# Side-chain replacements in a nanobody against a DUF2249 protein

The target is a DUF2249 domain-containing protein from an Opitutaceae bacterium, and the sequence used here may cover just one domain of it. The binder is a nanobody (VHH) of 114 residues.

Target sequence: MPDTTTLPEELFDARQLPCEIKRPAVIARCCQLPLGRSFIFLNGHDPVPLRRHLDQTFPGCFRWEPLACEEADSIRLRVTKTAEPVGGFGEAASFSCS

Starting nanobody: QVQLQESGGGLVQAGGSLRLSCAASGSIISRNLVGWYRQAPGKQREFVAISVGVENFYAGSVKGRFTISRDNAKNTVYLQMNSLEPEDTAVYYCNVKDSRGSYWGQGTQVTVSA

This is the structural model for those sequences.
Amino acid sequence: MPDTTTLPEELFDARQLPCEIKRPAVIARCCQLPLGRSFIFLNGHDPVPLRRHLDQTFPGCFRWEPLACEEADSIRLRVTKTAEPVGGFGEAASFSCS
Amino acid sequence: QVQLQESGGGLVQAGGSLRLSCAASGSIISRNLVGWYRQAPGKQREFVAISVGVENFYAGSVKGRFTISRDNAKNTVYLQMNSLEPEDTAVYYCNVKDSRGSYWGQGTQVTVSA
Repeated sequence: MPDTTTLPEELFDARQLPCEIKRPAVIARCCQLPLGRSFIFLNGHDPVPLRRHLDQTFPGCFRWEPLACEEADSIRLRVTKTAEPVGGFGEAASFSCS
Repeated sequence: QVQLQESGGGLVQAGGSLRLSCAASGSIISRNLVGWYRQAPGKQREFVAISVGVENFYAGSVKGRFTISRDNAKNTVYLQMNSLEPEDTAVYYCNVKDSRGSYWGQGTQVTVSA
């Protein structure tokens, strides 16, 4: 398994995605991550309900780290898969946008 | 330095099909979020399709008619557009995002006539 600290992290810029697409797309990206790998989530706000949903569905599997963000009205989060989730995308994708 | 070039646009009658291509310099398609957006005259740019690894997502207005795909060996992303309607008329842009930022092509015009 490659060392995640030496590989480029892909950017997931969700700011132009409709809400109904953003949630399942981000969940898919999280579930597709190899163990130990990460991506950068860029959004207009902290997606607290989505983060809570993933943490409840897959306890201990993802870490969300705030990063410095130079763009006004935006937030960057590093998302790392720290353990393999049980269940996968189908389970998590039941989360609905509210 | 990433460069994107769209092609495949043109004039087509309603009900017709077109396949758009977006060729990227460098090996950026396989590792990144890739998508298609469009902008009709007088409107803001809107989401069309996005490829997230092996999963693809579509705007409701194009779902079932449009298909995004990629060829990582050719560093190219495609948009197959079927059952075209006049409301699909727009400049179509491909977009690739990496850890440093967002890259847009110059756009390709798609015009759908009745």

Residues are numbered sequentially along each chain, without an antibody numbering scheme. The site on the target includes loop residues Pro8 to Glu10 and Gln16 to Pro18, strand residues Leu11 to Asp13 and Arg37, and helical residues Ile21, Pro24, Ala25, Ala28, Arg29 and Gln32.

All structures and binding effects described here are computed, not measured. Each design makes one replacement in the parent, meaning the best nanobody so far, and is compared with it. The first parent is the starting nanobody, which cannot be placed on the target with confidence.

## Design 1: E55D

Replacing the binder's Glu55, in CDR2, with aspartate is computed to be unfavorable. The negative charge stays, but on a side chain one methylene shorter. Neither version has a reliable binding pose, so the result cannot be traced to a contact. The parent keeps Glu55.

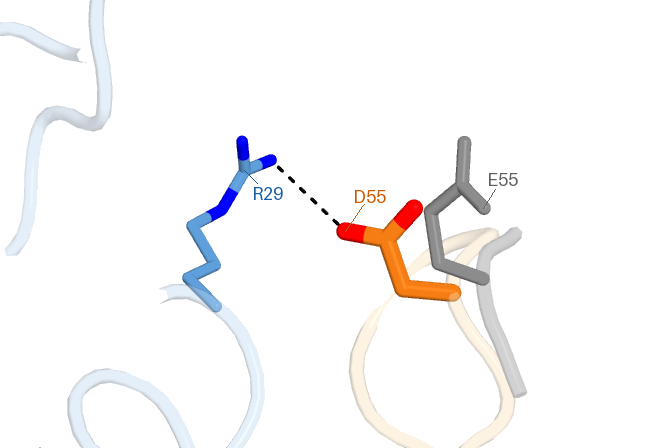
E55D near target Arg29, with the old binder laid onto the new pose, the old side chain in gray, the new one in orange and the target's residues in blue. These views use one predicted model apiece and draw its polar contacts as dashes; the text counts only contacts that most of the models share.

## Design 2: V52T

Threonine in place of the binder's Val52, also in CDR2, ranks worse. The two residues have nearly the same branched shape, but threonine trades a methyl group for a hydroxyl, which usually needs a hydrogen-bond partner if buried. The pose remains too uncertain to tell whether that matters here, and valine stays.

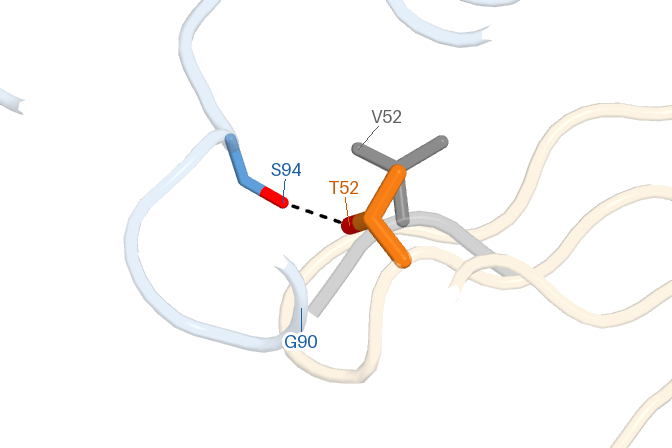
V52T with target Gly90 and Ser94, the old binder laid onto the new pose.

## Design 3: G101W

Predicted binding is weaker when the binder's Gly101, in CDR3, becomes tryptophan. A large aromatic ring offers more surface for packing, but it also needs room and removes glycine's backbone freedom. No dependable pose emerges, and the replacement is dropped.

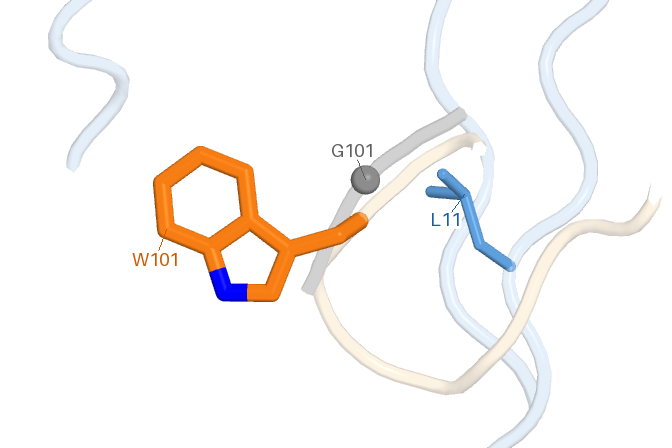
G101W shown with target Leu11.

## Design 4: R31G

The calculation disfavors glycine in place of the binder's Arg31, in CDR1. This removes a long, positively charged side chain and allows the loop more flexibility. With the binder's placement unresolved before and after, the two effects cannot be separated. Arg31 is retained.

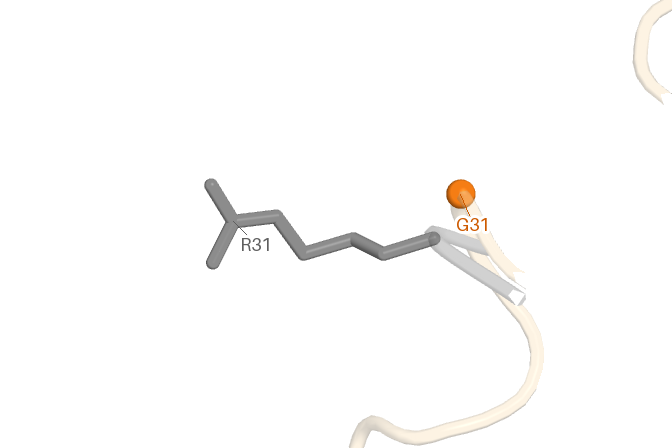
R31G, with the old binder laid onto the new pose and no target residue close enough to draw.

## Design 5: F57I

Changing the binder's Phe57, in CDR2, to isoleucine is expected to reduce affinity. The position stays hydrophobic, but a flat ring gives way to a smaller, branched side chain. There are no trustworthy contacts to explain the result, and the parent is unchanged.

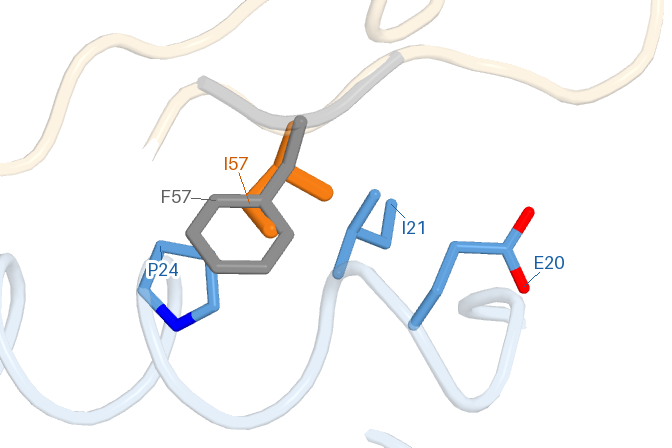
F57I with target Glu20, Ile21 and Pro24, the old binder laid onto the new pose.

## Design 6: R31E

Glutamate at binder position 31 ranks worse than the parent's arginine. Both removing and reversing the positive charge have now been disfavored, which suggests that arginine contributes something useful. The pose is still too uncertain to identify a partner for it, and Arg31 stays.

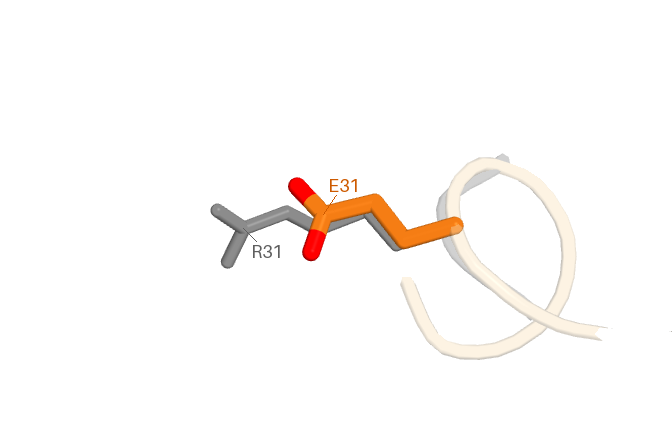
R31E, with the old binder laid onto the new pose and no target residue within drawing range.

## Design 7: G101N

Asparagine in place of the binder's Gly101 is computed to be unfavorable. The complex remains ill defined. Since a modest polar side chain and a bulky aromatic one both fall behind glycine, the loop may need flexibility or free space at this point. Glycine is kept.

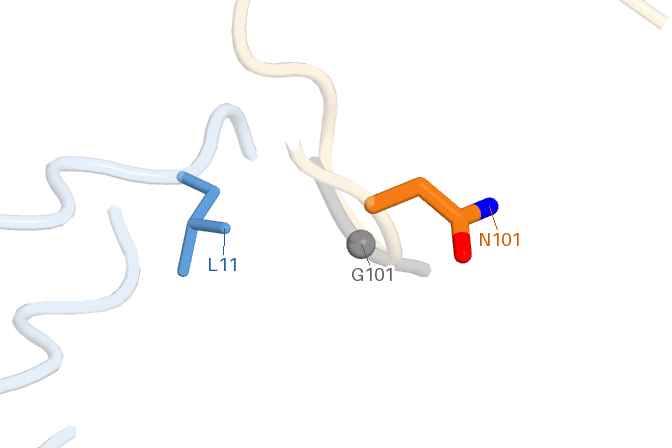
G101N shown with target Leu11.

## Design 8: F57T

Replacing the binder's Phe57 with threonine gives weaker predicted binding. Like isoleucine, threonine is smaller than phenylalanine and branches next to the backbone. The two results hint that ring size or shape matters, although no reliable pose is available to confirm it. The starting nanobody remains the parent.

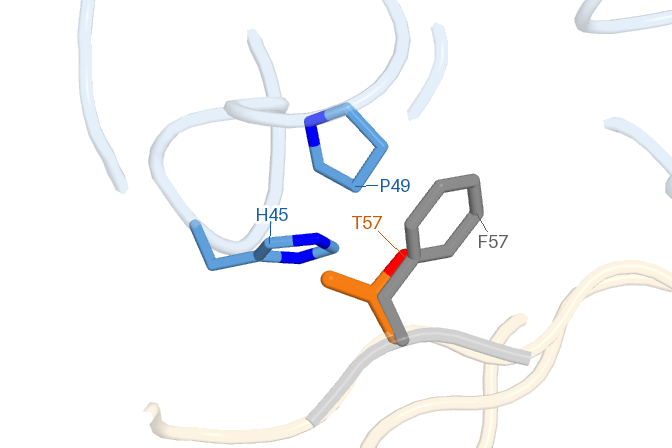
F57T with target His45 and Pro49, the old binder laid onto the new pose.

## Design 9: I29V

Shortening the binder's Ile29, in CDR1, to valine is favored by the calculation. The nanobody now has a pose clear enough for its contacts to be read, yet Val29 itself makes no consistent contact with the target. The benefit is therefore probably indirect, perhaps because removing one carbon changes how CDR1 sits against the rest of the nanobody. The I29V design becomes the parent.

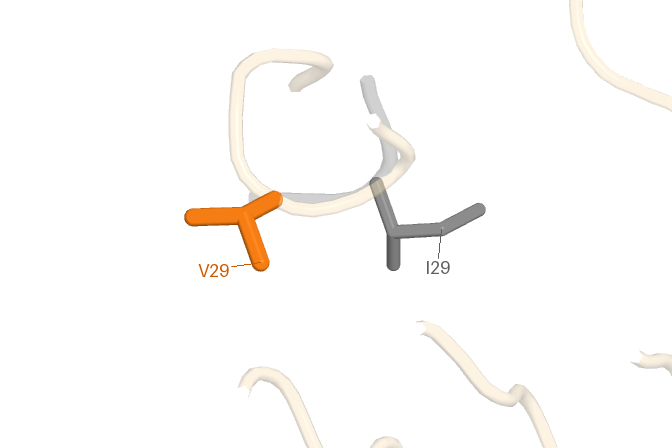
I29V, with no target residue near enough to be drawn.

## Design 10: L33N

Asparagine in place of the binder's Leu33, in CDR1, ranks far worse. In the parent, the leucine rests against target Phe12, a natural pairing of hydrophobic side chains. With the polar amide there, the binder no longer has a well-defined placement. This parent may depend on the leucine contact to hold its pose, and Leu33 is retained.

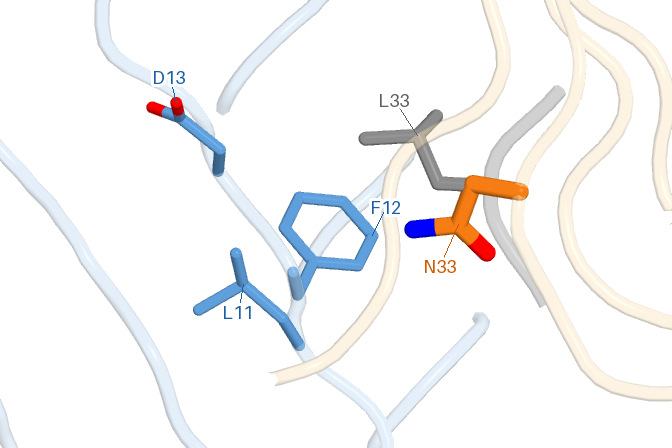
L33N with target Leu11, Phe12 and Asp13, the variant laid onto the earlier design's pose.

## Design 11: K97Q

Replacing the binder's Lys97, in CDR3, with glutamine is expected to enhance affinity greatly. Lysine lies against target Asp13 but forms no salt bridge with it, despite their opposite charges. Glutamine keeps that packing and adds a hydrogen bond to the Asp13 backbone. Its neutral amide probably suits this stretch of strand because it can satisfy a backbone group without the cost of partly burying a charge.

Other contacts shift as well. Binder Ser99 now touches target Pro8, while binder Asn32 loses its packing against target Glu10 and Arg29, and binder Val52 leaves target Ala25. Binder Arg31 also comes close to target Arg29, a potentially repulsive pairing. The calculation favors the design in spite of these apparent costs, and the new parent carries I29V and K97Q.

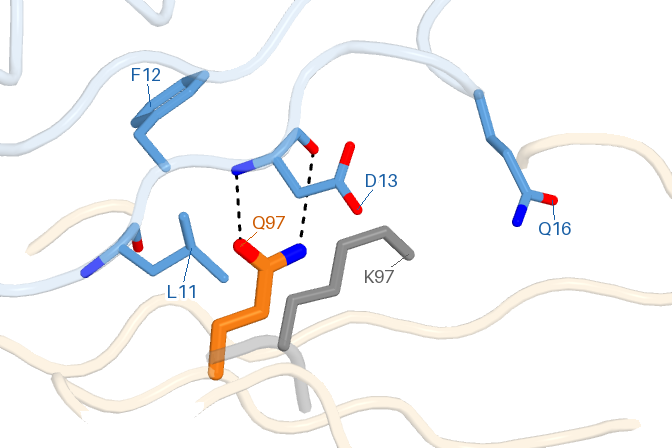
K97Q with target Leu11, Phe12, Asp13 and Gln16.

## Design 12: Y58F

Predicted binding is essentially unchanged when the binder's Tyr58, in CDR2, becomes phenylalanine. Either ring only grazes target Ile21, so the hydroxyl that distinguishes them appears to contribute little. With no clear gain, the parent keeps tyrosine.

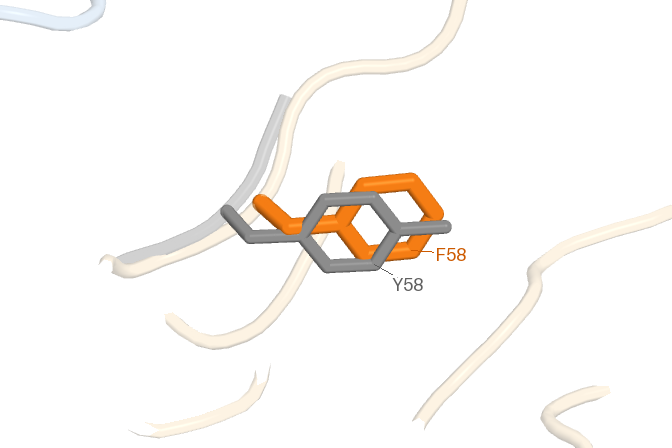
Y58F, with no target residue close enough to appear.

## Design 13: Q97V

Valine in place of the binder's Gln97 is computed to be unfavorable. It still packs against target Asp13 and also touches target Leu11, but its side chain cannot form the hydrogen bond to the Asp13 backbone. Neither the added packing nor the separation of binder Arg31 from target Arg29 makes up the difference.

Of the three residues tried here, only glutamine makes that bond, and it ranks best. This suggests that the bond matters more than simply removing lysine's charge. Gln97 stays.

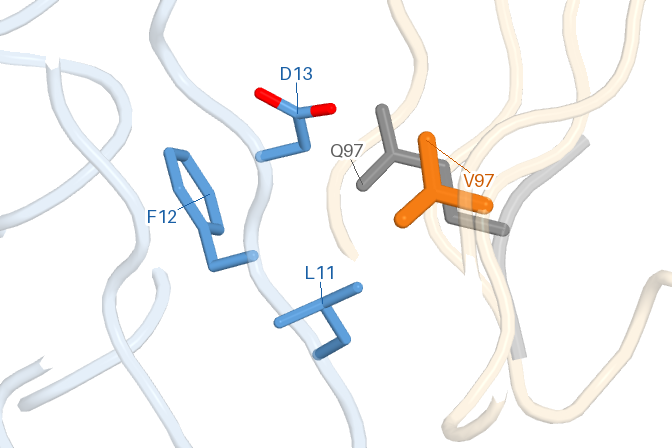
Q97V with target Leu11, Phe12 and Asp13.

## Design 14: L33N

Asparagine at binder position 33, now in a parent carrying Gln97, gives stronger predicted binding. It preserves leucine's packing against target Phe12 and adds a hydrogen bond to target Arg29, whose guanidinium group is a good donor for an amide oxygen.

Further hydrogen bonds appear. Binder Asn32 bonds to target Glu10, and bonds involving the backbone link binder Arg31 to target Arg29 and binder Val54 to target Gln32. The positive charges of those two arginines are no longer close together.

The same replacement ranked far worse in design 10, and the only sequence difference is K97Q. A plausible reading is that Gln97 anchors the binder well enough for Asn33 to find its polar partner. A replacement rejected in one parent can thus be worth retesting in another. L33N joins I29V and K97Q in the parent.

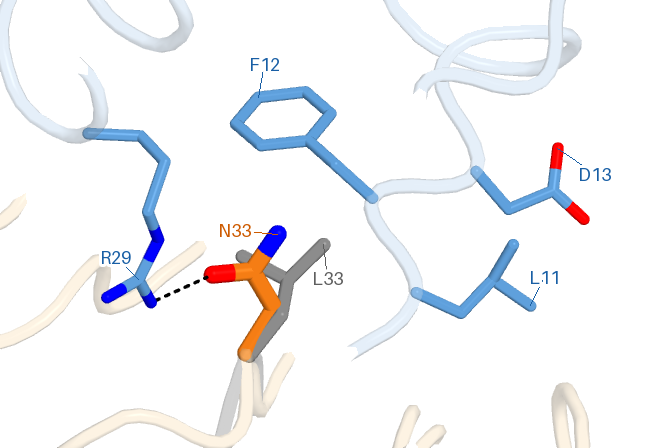
L33N with target Leu11, Phe12, Asp13 and Arg29.

## Design 15: V52M

The calculation strongly disfavors methionine in place of the binder's Val52. Valine packs against target Phe12 and Arg29 and has a backbone hydrogen bond with target Gln32. Methionine keeps all of this and reaches target Ala25 as well.

The losses are in CDR1, where Arg31 gives up its hydrogen bond to target Arg29, Asn32 loses its bond to target Glu10, and Asn33 no longer packs against target Phe12. The longer side chain may crowd this loop out of position, so that a local gain costs more elsewhere. Val52 is retained.

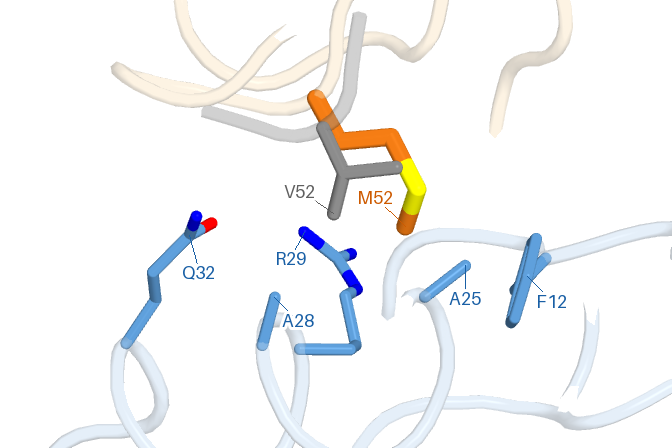
V52M with target Phe12, Ala25, Ala28, Arg29 and Gln32.

## Design 16: I50M

Methionine in place of the binder's Ile50, in CDR2, ranks worse. Isoleucine contacts target Leu17, and methionine extends that packing to target Phe12. However, binder Arg31 and Asn33 lose their hydrogen bonds to target Arg29, and binder Asn32 loses its bond to target Glu10. As at position 52, extra reach around Phe12 seems to disturb the polar contacts of CDR1. The parent keeps Ile50.

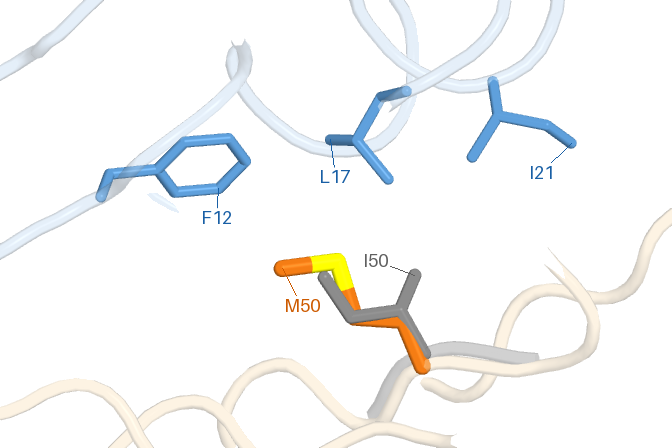
I50M with target Phe12, Leu17 and Ile21.

## The resulting nanobody

The best design overall is design 14, which combines I29V, L33N and K97Q. It ranks far better than the starting nanobody, and its interface is predicted with confidence.

Final nanobody: QVQLQESGGGLVQAGGSLRLSCAASGSIVSRNNVGWYRQAPGKQREFVAISVGVENFYAGSVKGRFTISRDNAKNTVYLQMNSLEPEDTAVYYCNVQDSRGSYWGQGTQVTVSA

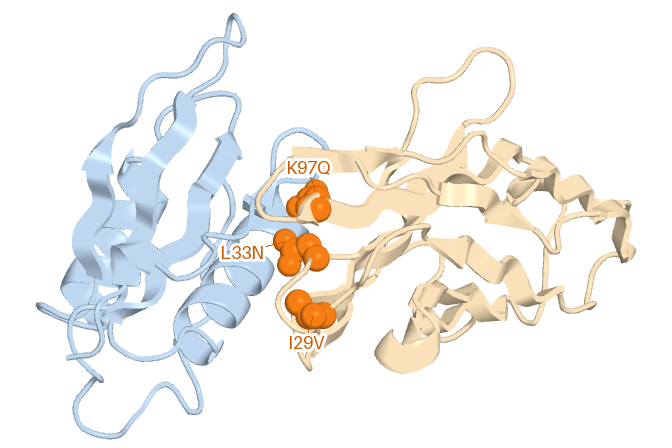
The whole final complex, with the target in pale blue, the binder in pale orange and the side chains that differ from the start as orange spheres.

## What the predictions favor for this target

Along the target's strand and the loop before it, the predictions favor well-placed polar groups. Binder Gln97 bonds to the backbone of target Asp13 and is preferred over lysine and valine. Binder Asp98 pairs backbone to backbone with target Leu11, and binder Ser99 has a backbone hydrogen bond with target Glu10.

CDR1 supplies a second polar cluster. Its Arg31 forms a salt bridge with target Glu10, although it also lies near the like charge of target Arg37, and its Asn32 bonds to the same glutamate. Binder Asn33 links target Phe12 and Arg29, but is favored over leucine only with Gln97 present. Valine at binder position 29 appears to help indirectly.

The target's hydrophobic surface calls for nonpolar side chains of fitting size. Binder Phe57 covers target Ile21, Pro24, Ala25 and Ala28, while framework Phe47 meets target Leu17, Pro18 and Ile21. Framework Tyr37 and Trp104 rest against target Gln16, though no framework position was varied. Compact, branched Ile50 and Val52 complete the binder's packing against target Leu17 and Phe12, respectively.

Smaller residues at binder position 57, threonine at 52, aspartate at 55, and the replacements tried at Arg31 and Gly101 are all disfavored, though only in a parent with an uncertain pose. The clearer warning is against methionine at binder positions 50 and 52, where the predictions favor preserving CDR1's hydrogen bonds over adding hydrophobic contact.